# Mutating a nanobody against a bacterial urease complex component

The target was a bacterial urease complex component: MKKQKLISNQMEKHTIATKMQKTNLKSLSRFMQILDGSFPSGVFVHSFGLEPHILKEKVKDINSLKIYLENLIIDQYSKIEFVYVKKVYEALEKEKLNLVKKLDNELGTYLTFEFAKASRDIGQNYFAQIKNLASKDIVKEYFSLIENKFCIGNEIIVLSVMAFDMDICLEDFIVMWTKKNLINIAVTTLKISRIKPSEIQKMLFEIDEILEKFDYKNIKNKITNFNPLFEEIIFAHKNLEPKLFVT

The starting nanobody, numbered sequentially rather than by an antibody scheme, was: QVQLVESGGGSVQAGGSLRLSCAASGSTFIFRTAGWYRQAPGKQRELVAAILPDGDTIYADFVKGRFTISRDNAKNTVYLQMNSLKPEDTAVYYCKAFIKNRNSSGGGQDYWGQGTQVTVSS

Backbone model:
């Protein structure tokens, strides 16, 4: 009786339970503050790892901007950044701090030079602003490794660790982080294109279909494939040295 | 109320060995991350070695296998075995531990020892 009543209540309260699971209101409010465009992260212009001439070549109108951003999600974020965030969350849950350190220091080897530089620079700016806001011991200990220069402090690693500290679930973090980056990239194109601001807002709503349909439960555990966009960027900067990883 | 007490410092000839110890006083503390830092005159304090909550260790590049950090959780003590010492290792060595009090409503925090002098003569 009690078990059957609970099941019935959970089906009817699915939306309410979802809101309660997503509504640590304090965490939502605080993370919106951190991700806001006015947050002093140094994120504007060149801070997204894309060179302006590459954006100018690939973005000619609102349709090409949409295609570019969709490919960024499908062909790069889902294959690299989302994999790393998943691994970071798993490592933090198991209190494997050395694994978080290894993931942070390894991430840049899979990024182009410009992406890796932006990730490092923006991540250090975020760290400087948030390092004293952590509540969980494992998060404070990770930030100490950045302070002592044993961790690079890549942007997505720093932000995902902070999201974990605030009890933001993996899927919510991925959506918020991705949307923040898409907005910032799209706004940057206003300087180099004739795209209207209203077109950008509509296009950003349309891209949410990809984030809605993405299979967050089946994020890969390993980085396996290259795509034309990823390979072009990665191999154009052959001055990246391979990192020998010894566990 | 937590006090970290270092011991085992002193003077030694180049190539010699020292073993540093850092013990926490207090009854209900849990060590998490613990480690050793050093500071030579006119230089910034730098991490030498750390042992993480899961028992994994990290070492600064200059250690090059000469030092070994270990921890005895039953005694709330962290050790640094220092072999093949060089004059460049001369510094004040500080113990640092991230400690959680089981009875505290807050999270853990870092505590520092007072430091112990290590002098390596050529």
């Amino acid at each position: 009786m009690k078990k059957q009543k609970l099941i019935s209540n959970q089906m009817e309260k699915h939306t309410i339970a979802t809101k309660m699971q997503k509504t640590n209101l304090k965490s939502l409010s605080r993370f919106m503050q951190i991700l806001d465009g006015s947050f002093p992260s140094g994120v504007f212009v060149h801070s997204f790892g894309l060179e302006p001439h590459i954006l100018k070549e690939k973005v000619k109108d609102i349709n090409s901007l949409k295609i570019y951003l969709e490919n960024l999600i499908i062909d790069q974020y889902s294959k690299i950044e989302f994999v790393y965030v998943k691994k970071v969350y798993e490592a933090l849950e198991k209190e494997k701090l050395n694994l978080v350190k290894k993931l942070d220091n390894e991430l840049g080897t899979y990024l182009t030079f410009e992406f890796a530089k932006a990730s490092r620079d923006i991540g250090q700016n975020y760290f400087a602003q948030i390092k004293n806001l952590a509540s969980k011991d494992i998060v404070k200990e990770y930030f100490s490794l950045i302070e002592n220069k044993f961790c690079i402090g890549n942007e997505i690693i720093v932000l995902s660790v902070m999201a974990f500290d605030m009890d933001i679930c993996l899927e919510d973090f991925i959506v918020m982080w991705t949307k923040k980056n898409l907005i910032n990239i799209a706004v940057t194109t206003l300087k180099i294109s004739r795209i209207k601001p209203s077109e950008i807002q509509k296009m950003l709503f349309e891209i949410d279909e990809i984030l809605e349909k993405f299979d967050y439960k089946n994020i890969k555990n390993k980085i396996t494939n290259f795509n034309p966009l990823f390979e072009e960027i990665i191999f154009a900067h052959k001055n990246l040295e391979p990192k020998l990883f010894v566990t | 109320q937590v006090q970290l007490v270092e011991s085992g410092g002193g003077s030694v000839q180049a190539g010699g060995s020292l073993r540093l110890s850092c013990a926490a006083s207090g009854s209900t503390f849990i060590f998490r991350t613990a480690g050793w830092y050093r500071q030579a005159p006119g230089k910034q304090r730098e991490l030498v070695a750390a042992i993480l909550p899961d028992g994994d260790t990290i070492y600064a590049d200059f250690v090059k296998g000469r030092f070994t950090i270990s921890r005895d959780n039953a005694k709330n003590t962290v050790y640094l075995q220092m072999n093949s010492l060089k004059p460049e290792d001369t510094a004040v060595y500080y113990c640092k531990a991230f400690i959680k009090n089981r009875n505290s409503s807050g999270g853990g925090q870092d505590y520092w020892g007072q430091g112990t002098q290590v002098t390596v003569s050529s």

Nobody measured binding here; every structure and outcome we will discuss was a computed prediction.

## Trial 1: T33R

The predicted effect of T33R on binding was strongly negative. In the starting design, our first incumbent, Thr33 of CDR1 lay against the target's helical Glu141 and hydrogen-bonded to it through both backbone and side chain. With arginine, the binder could not be placed reliably. You might expect arginine to suit a glutamate, but it was probably too long for so close a fit.

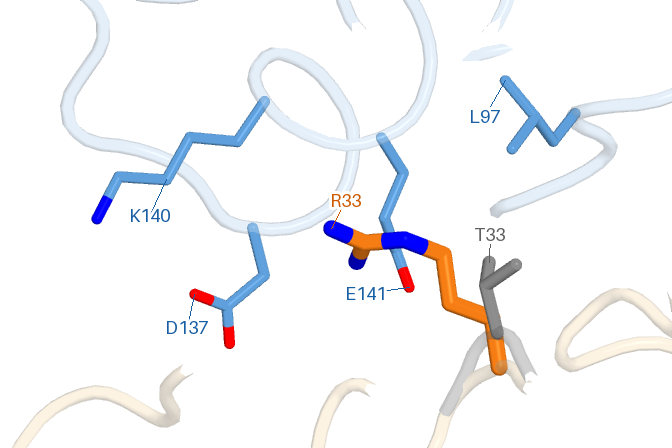
T33R laid onto the incumbent's pose, with the old side chain gray, the new one orange, and target Leu97, Asp137, Lys140 and Glu141 blue. Here and below, any dashes link polar atoms that lie close in one sampled model; the text goes by what most predictions agree on, which may be fewer bonds.

## Trial 2: G108L

G108L yielded a binder predicted to grip far less firmly than the incumbent. Gly108, in CDR3, had used its backbone to hydrogen-bond with target Asp137 and Lys140, and the mutant found no convincing placement. Glycine lets a backbone bend sharply and approach closely, and leucine may have prevented either.

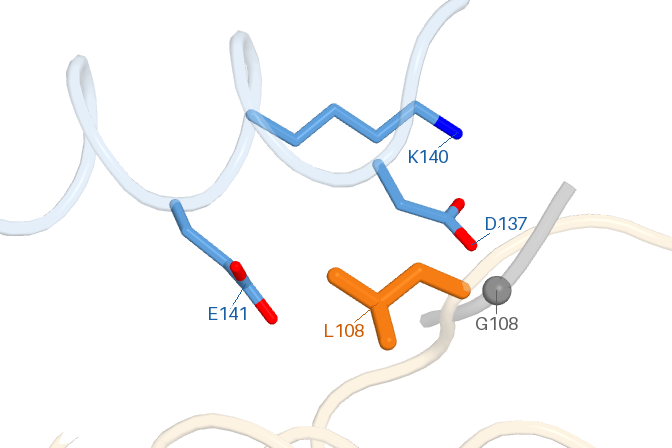
G108L beside target Asp137, Lys140 and Glu141.

## Trial 3: R32N+Y59L+G107A

Once R32N+Y59L+G107A was made, the modelled grip became much looser. Arg32 of CDR1 had formed salt bridges with target Glu95, Asp137 and Glu141, while Tyr59 of CDR2 and Gly107 of CDR3 only grazed the target. No dependable complex emerged. Removing a positive charge from that acidic patch was the obvious suspect, though the mutations were not separated.

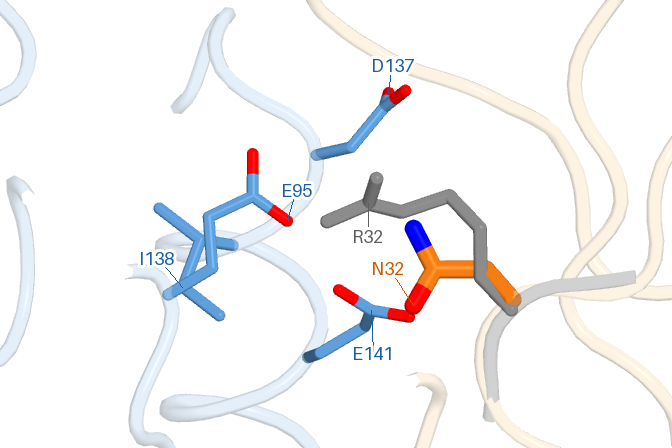
R32N laid onto the incumbent's pose, near target Glu95, Asp137 and Glu141.

## Trial 4: D56N

The prediction classed D56N as affinity-reducing. Asp56 of CDR2 had touched the target's Asn98 and hydrogen-bonded to it; asparagine kept the touch but lost the bond. The two side chains are nearly the same shape, so the charged carboxylate was probably the better acceptor in this pose.

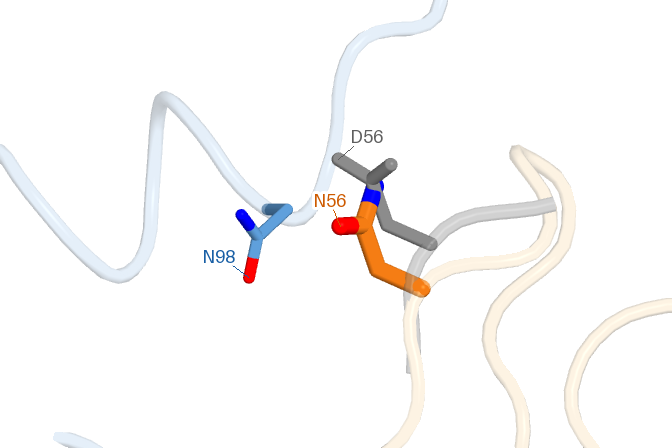
D56N beside target Asn98.

## Trial 5: Y59I+F98H+G108K

Per the model, Y59I+F98H+G108K probably impaired recognition severely. The binder's Phe98, in CDR3, had rested across target Asp137, Lys140 and Glu141, whose side chains offer carbon surface beneath their charged tips. This mutant made the ring more polar, replaced the close-fitting Gly108 and altered the peripheral Tyr59. Its placement was too uncertain to tell us which mattered.

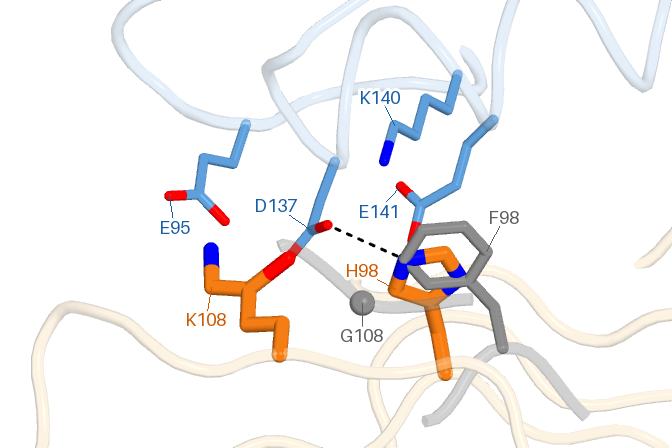
F98H and G108K with target Asp137, Lys140 and Glu141.

## Trial 6: R32I+F98W+K100L

The computed effect of R32I+F98W+K100L was strongly negative. Like Arg32, the binder's Lys100 in CDR3 had formed a salt bridge with target Asp137. Both charges gave way to hydrocarbon while the ring at binder position 98 grew, and no trustworthy pose remained. Lost charge pairing, crowding or both could have been responsible.

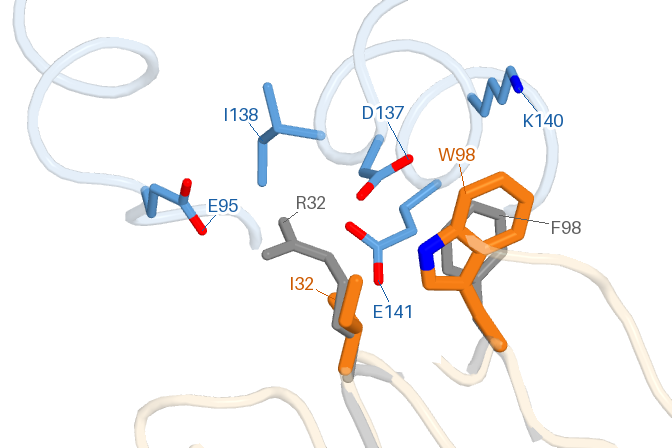
R32I and F98W laid onto the incumbent's pose, near target Glu95, Asp137, Lys140 and Glu141.

## Trial 7: R32P+L52H+D54T

R32P+L52H+D54T gave a binder expected to hold less firmly than the incumbent. Here the pose shifted. Binder Pro32 touched target Glu141 but could form none of arginine's salt bridges. In CDR2, Leu52 had leaned on target Leu97 and Asn98, whereas His52 met Phe150; binder position 54 stayed marginal. The binder's Thr33 also left Glu141 for target Leu145, Asn148 and Phe150. The new packing apparently did not repay the lost polar bonds.

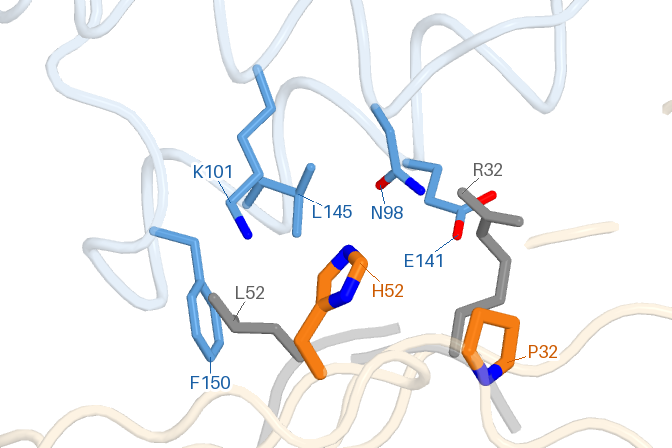
R32P and L52H, with the old binder laid onto the new pose, near target Asn98, Glu141 and Phe150.

## Trial 8: R32P+L52M+F98Y

With R32P+L52M+F98Y in place, the predicted hold was far looser, and no clear pose emerged. Proline again removed the charge of binder Arg32, methionine replaced the leucine lying against target Leu97 and Asn98, and tyrosine added a hydroxyl to the CDR3 ring. The previous mutant had carried Pro32 with less damage, so the accompanying mutations seemed to matter too.

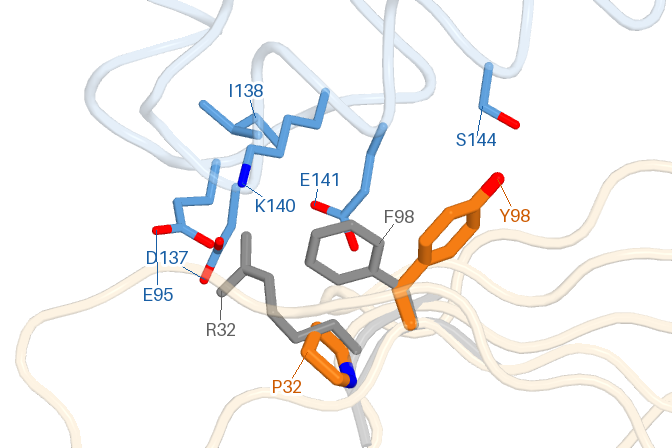
F98Y and R32P laid onto the incumbent's pose, near target Asp137, Lys140, Glu141 and Ser144.

## Trial 9: F98K

F98K was classed as sharply affinity-reducing in the prediction. This time the binder's Phe98 changed alone. Lysine might have paired with target Asp137 or Glu141, yet no credible complex formed. That suggested the helix needed the ring's broad packing surface at this spot more than an opposite charge.

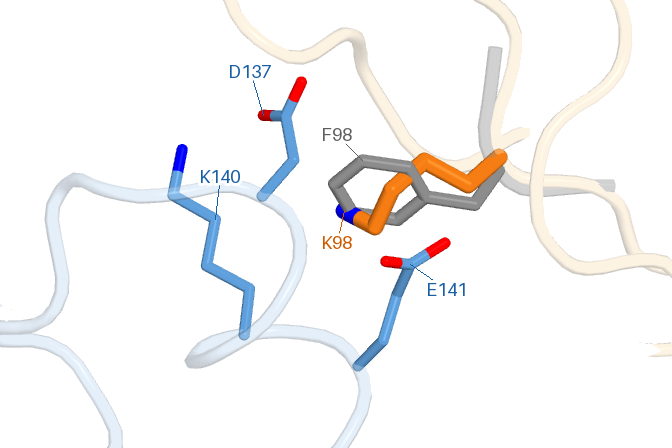
F98K laid onto the incumbent's pose, beside target Asp137, Lys140 and Glu141.

## Trial 10: R32F+P53T+I58V

According to the model, R32F+P53T+I58V probably damaged recognition badly. In CDR2, Pro53 had skimmed target Leu97 and Glu141, and Ile58 had nestled against target Lys101 and Phe150. The mutant could not be positioned with confidence. Losing Arg32's salt bridges, proline's rigidity or isoleucine's reach could each have contributed.

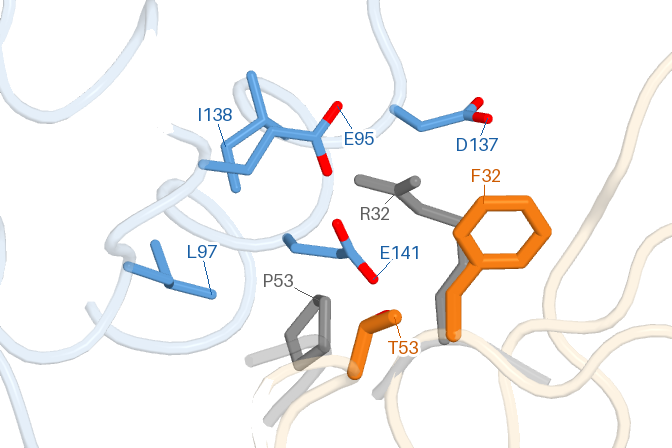
R32F and P53T laid onto the incumbent's pose, near target Glu95, Leu97, Asp137 and Glu141.

## Trial 11: R32A+Y59R+F98L

R32A+Y59R+F98L had a strongly negative effect on predicted binding. The binder lost both the charge of Arg32 and the ring of Phe98, and with them any well-defined pose. Whatever arginine offered at position 59, where tyrosine had only brushed target Phe150, it did not compensate.

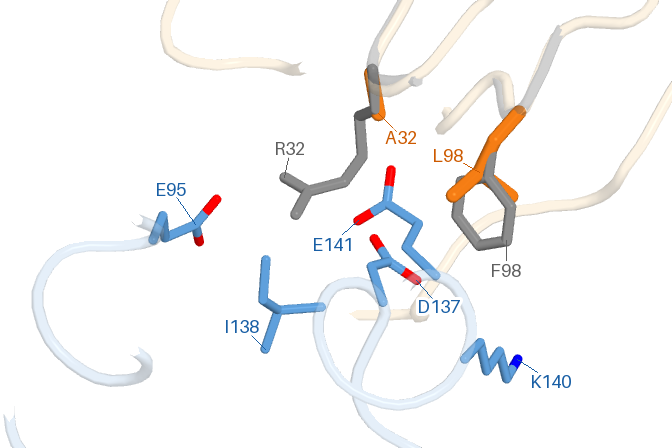
F98L and R32A laid onto the incumbent's pose, near target Glu95, Asp137, Lys140 and Glu141.

## Trial 12: D54E

D54E yielded a binder predicted to grip far more firmly, and it became the incumbent. Asp54 of CDR2 had hardly reached target Glu95, Lys96 and Leu97. Glutamate settled against target Leu97 and Asn98, at the start of a helix, and hydrogen-bonded to their backbone. Helix starts expose backbone NH groups that welcome a carboxylate, and one extra methylene probably brought them within reach.

Elsewhere, binder Ala50 met target Phe150, binder Lys96 bonded to target Asn148, and the backbone of binder Gly106 bonded to target Asp137. In exchange, the binder's Arg32 retained only Glu141 as a partner, and Thr33 lost its backbone bond to that same target residue.

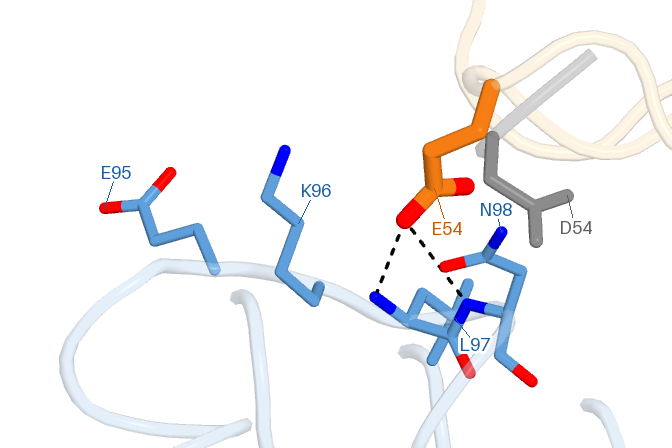
D54E, with the old binder laid onto the new pose, beside target Glu95, Lys96, Leu97 and Asn98.

## Trial 13: R32N+E54Q+G106K

Once R32N+E54Q+G106K was made, the computed grip was much looser than the new incumbent's. The binder gave up its salt bridge to target Glu141, its negative charge at the helix start, and a glycine whose backbone bonded to target Asp137 and Lys140. No reliable pose survived, and any of those changes could have been to blame.

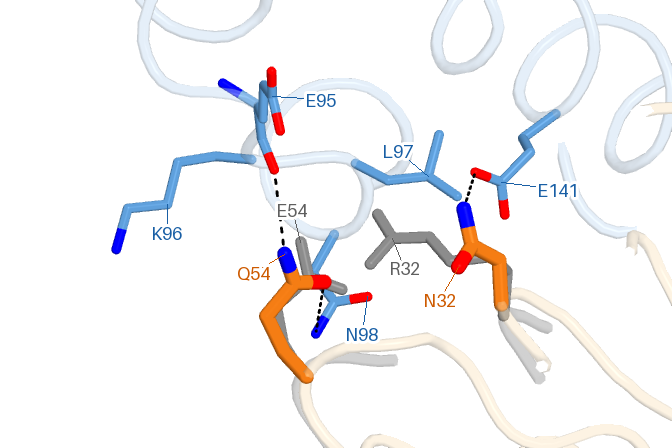
E54Q and R32N with target Leu97, Asn98 and Glu141.

## Trial 14: L52D

L52D came out as roughly affinity-neutral in the prediction, so the incumbent stayed. Binder Leu52 had rested on target Asn98 and Lys101; aspartate formed a salt bridge with Lys101 and touched Phe150. The binder also gained contacts with target Asn148, but its Leu47 left Phe150, and Pro53 and Glu54 lost interactions with target Leu97. Gains and losses appeared to cancel.

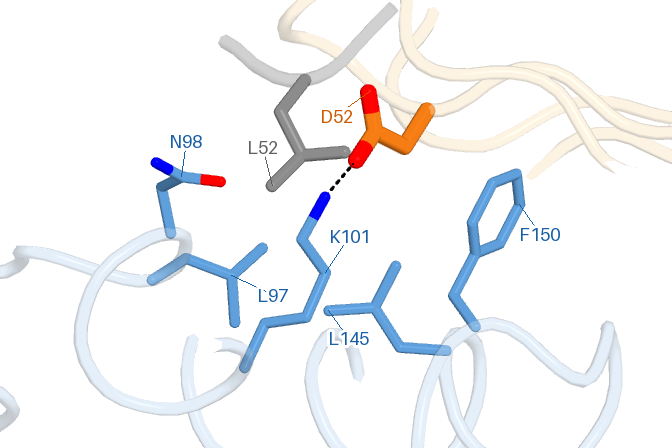
L52D among target Leu97, Asn98, Lys101 and Phe150.

## Trial 15: F29I+S105D+G107N

Per the model, F29I+S105D+G107N probably enhanced recognition, and all three mutations were carried forward. Position 29 of CDR1 made no steady contact before or after, and position 107 of CDR3 kept its backbone bond to target Asp137. Binder Ser105 had bonded backbone to backbone with Asp137; Asp105 bonded to that backbone too and also pressed against the residue.

Notice that this brought two negative charges together. The closer fit may have outweighed the repulsion, but the contacts did not clearly explain the gain, and no single mutation could be credited.

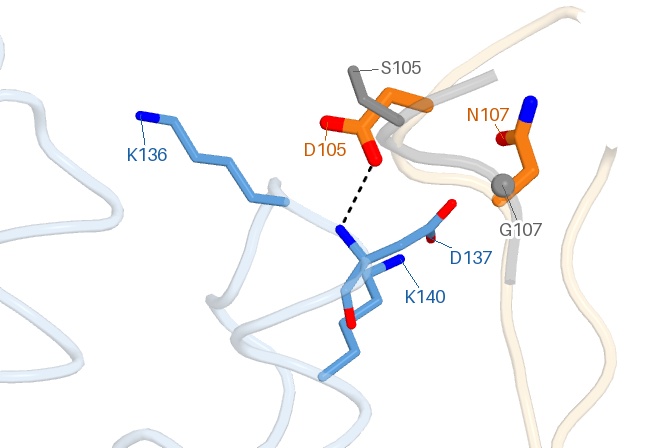
S105D and G107N beside target Lys136, Asp137 and Lys140.

## Trial 16: P53S+I58P+S104L

The modelled effect of P53S+I58P+S104L was strongly negative. Binder Ser53 traded proline's packing against target Leu97 for a hydrogen bond to Glu141. Pro58 kept target Phe150 but lost Lys101, and position 104 of CDR3 remained marginal. Binder Leu52 moved from target Asn98 to Phe150, and Asp56 gained a salt bridge to target Lys101. Removing one proline and adding another may have distorted CDR2 more than the new polar contacts could offset.

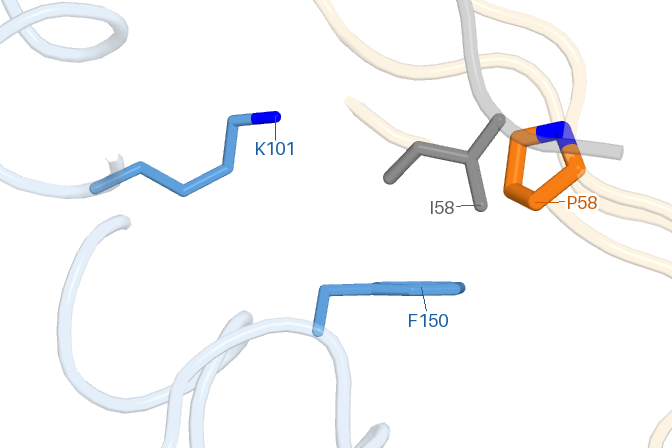
I58P beside target Lys101 and Phe150.

## Trial 17: D56Q

D56Q gave a binder predicted to grip about as firmly as the incumbent, which was retained. Binder Asp56 by now only grazed target Asn98, and glutamine merely brushed Asn98 and Lys101. Why had an amide hurt in trial 4? Probably because Asp56 then had a hydrogen bond to lose.

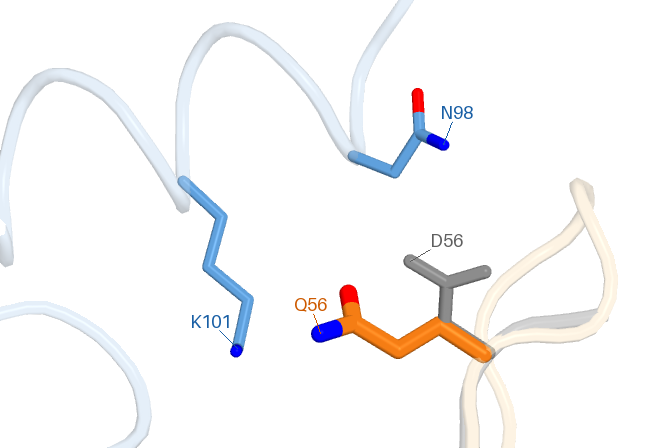
D56Q beside target Asn98 and Lys101.

## The final design and what this target wanted

The best design carried F29I+D54E+S105D+G107N and was predicted to bind far better than the start, with a confidently modelled interface: QVQLVESGGGSVQAGGSLRLSCAASGSTIIFRTAGWYRQAPGKQRELVAAILPEGDTIYADFVKGRFTISRDNAKNTVYLQMNSLKPEDTAVYYCKAFIKNRNSDGNGQDYWGQGTQVTVSS

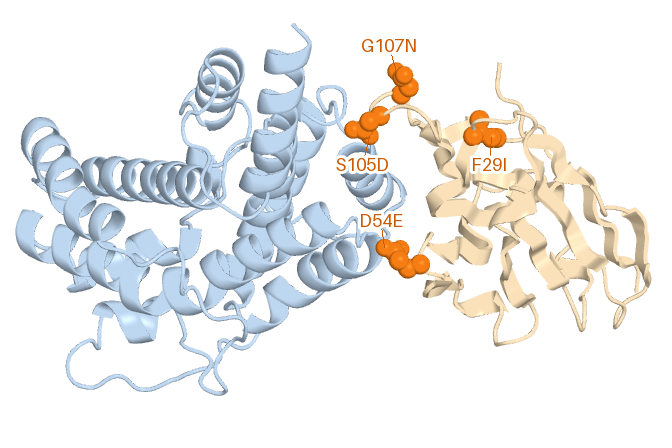
The whole final complex, with the target pale blue, the binder pale orange and the side chains that differ from the start as orange spheres.

So what did the predictions favor? The clearest answer was glutamate at binder position 54, long enough to reach the backbone of target Leu97 and Asn98. Around it, the binder's nonpolar Leu47, Ala50, Leu52, Pro53 and Ile58 covered target Leu97, Asn98, Lys101 and Phe150, while binder Tyr37 and Lys96 hydrogen-bonded to target Asn148. With Glu54 present, position 52 tolerated aspartate and position 56 glutamine.

Along the target helix bearing Asp137 and Glu141, the favored binder kept a positive Arg32, a compact Thr33 and an aromatic Phe98. Its CDR3 approached closely, with Lys100 and Asp105 against Asp137 and backbone bonds from Gly106, Asn107 and Gly108.

The predictions argued directly against arginine at binder position 33, lysine at 98 and leucine at 108. Less directly, since these positions changed only in combinations, they argued against replacing Arg32, Pro53 or Ile58. Even beside the target's acidic residues, they favored preserving a close fit over adding positive charge.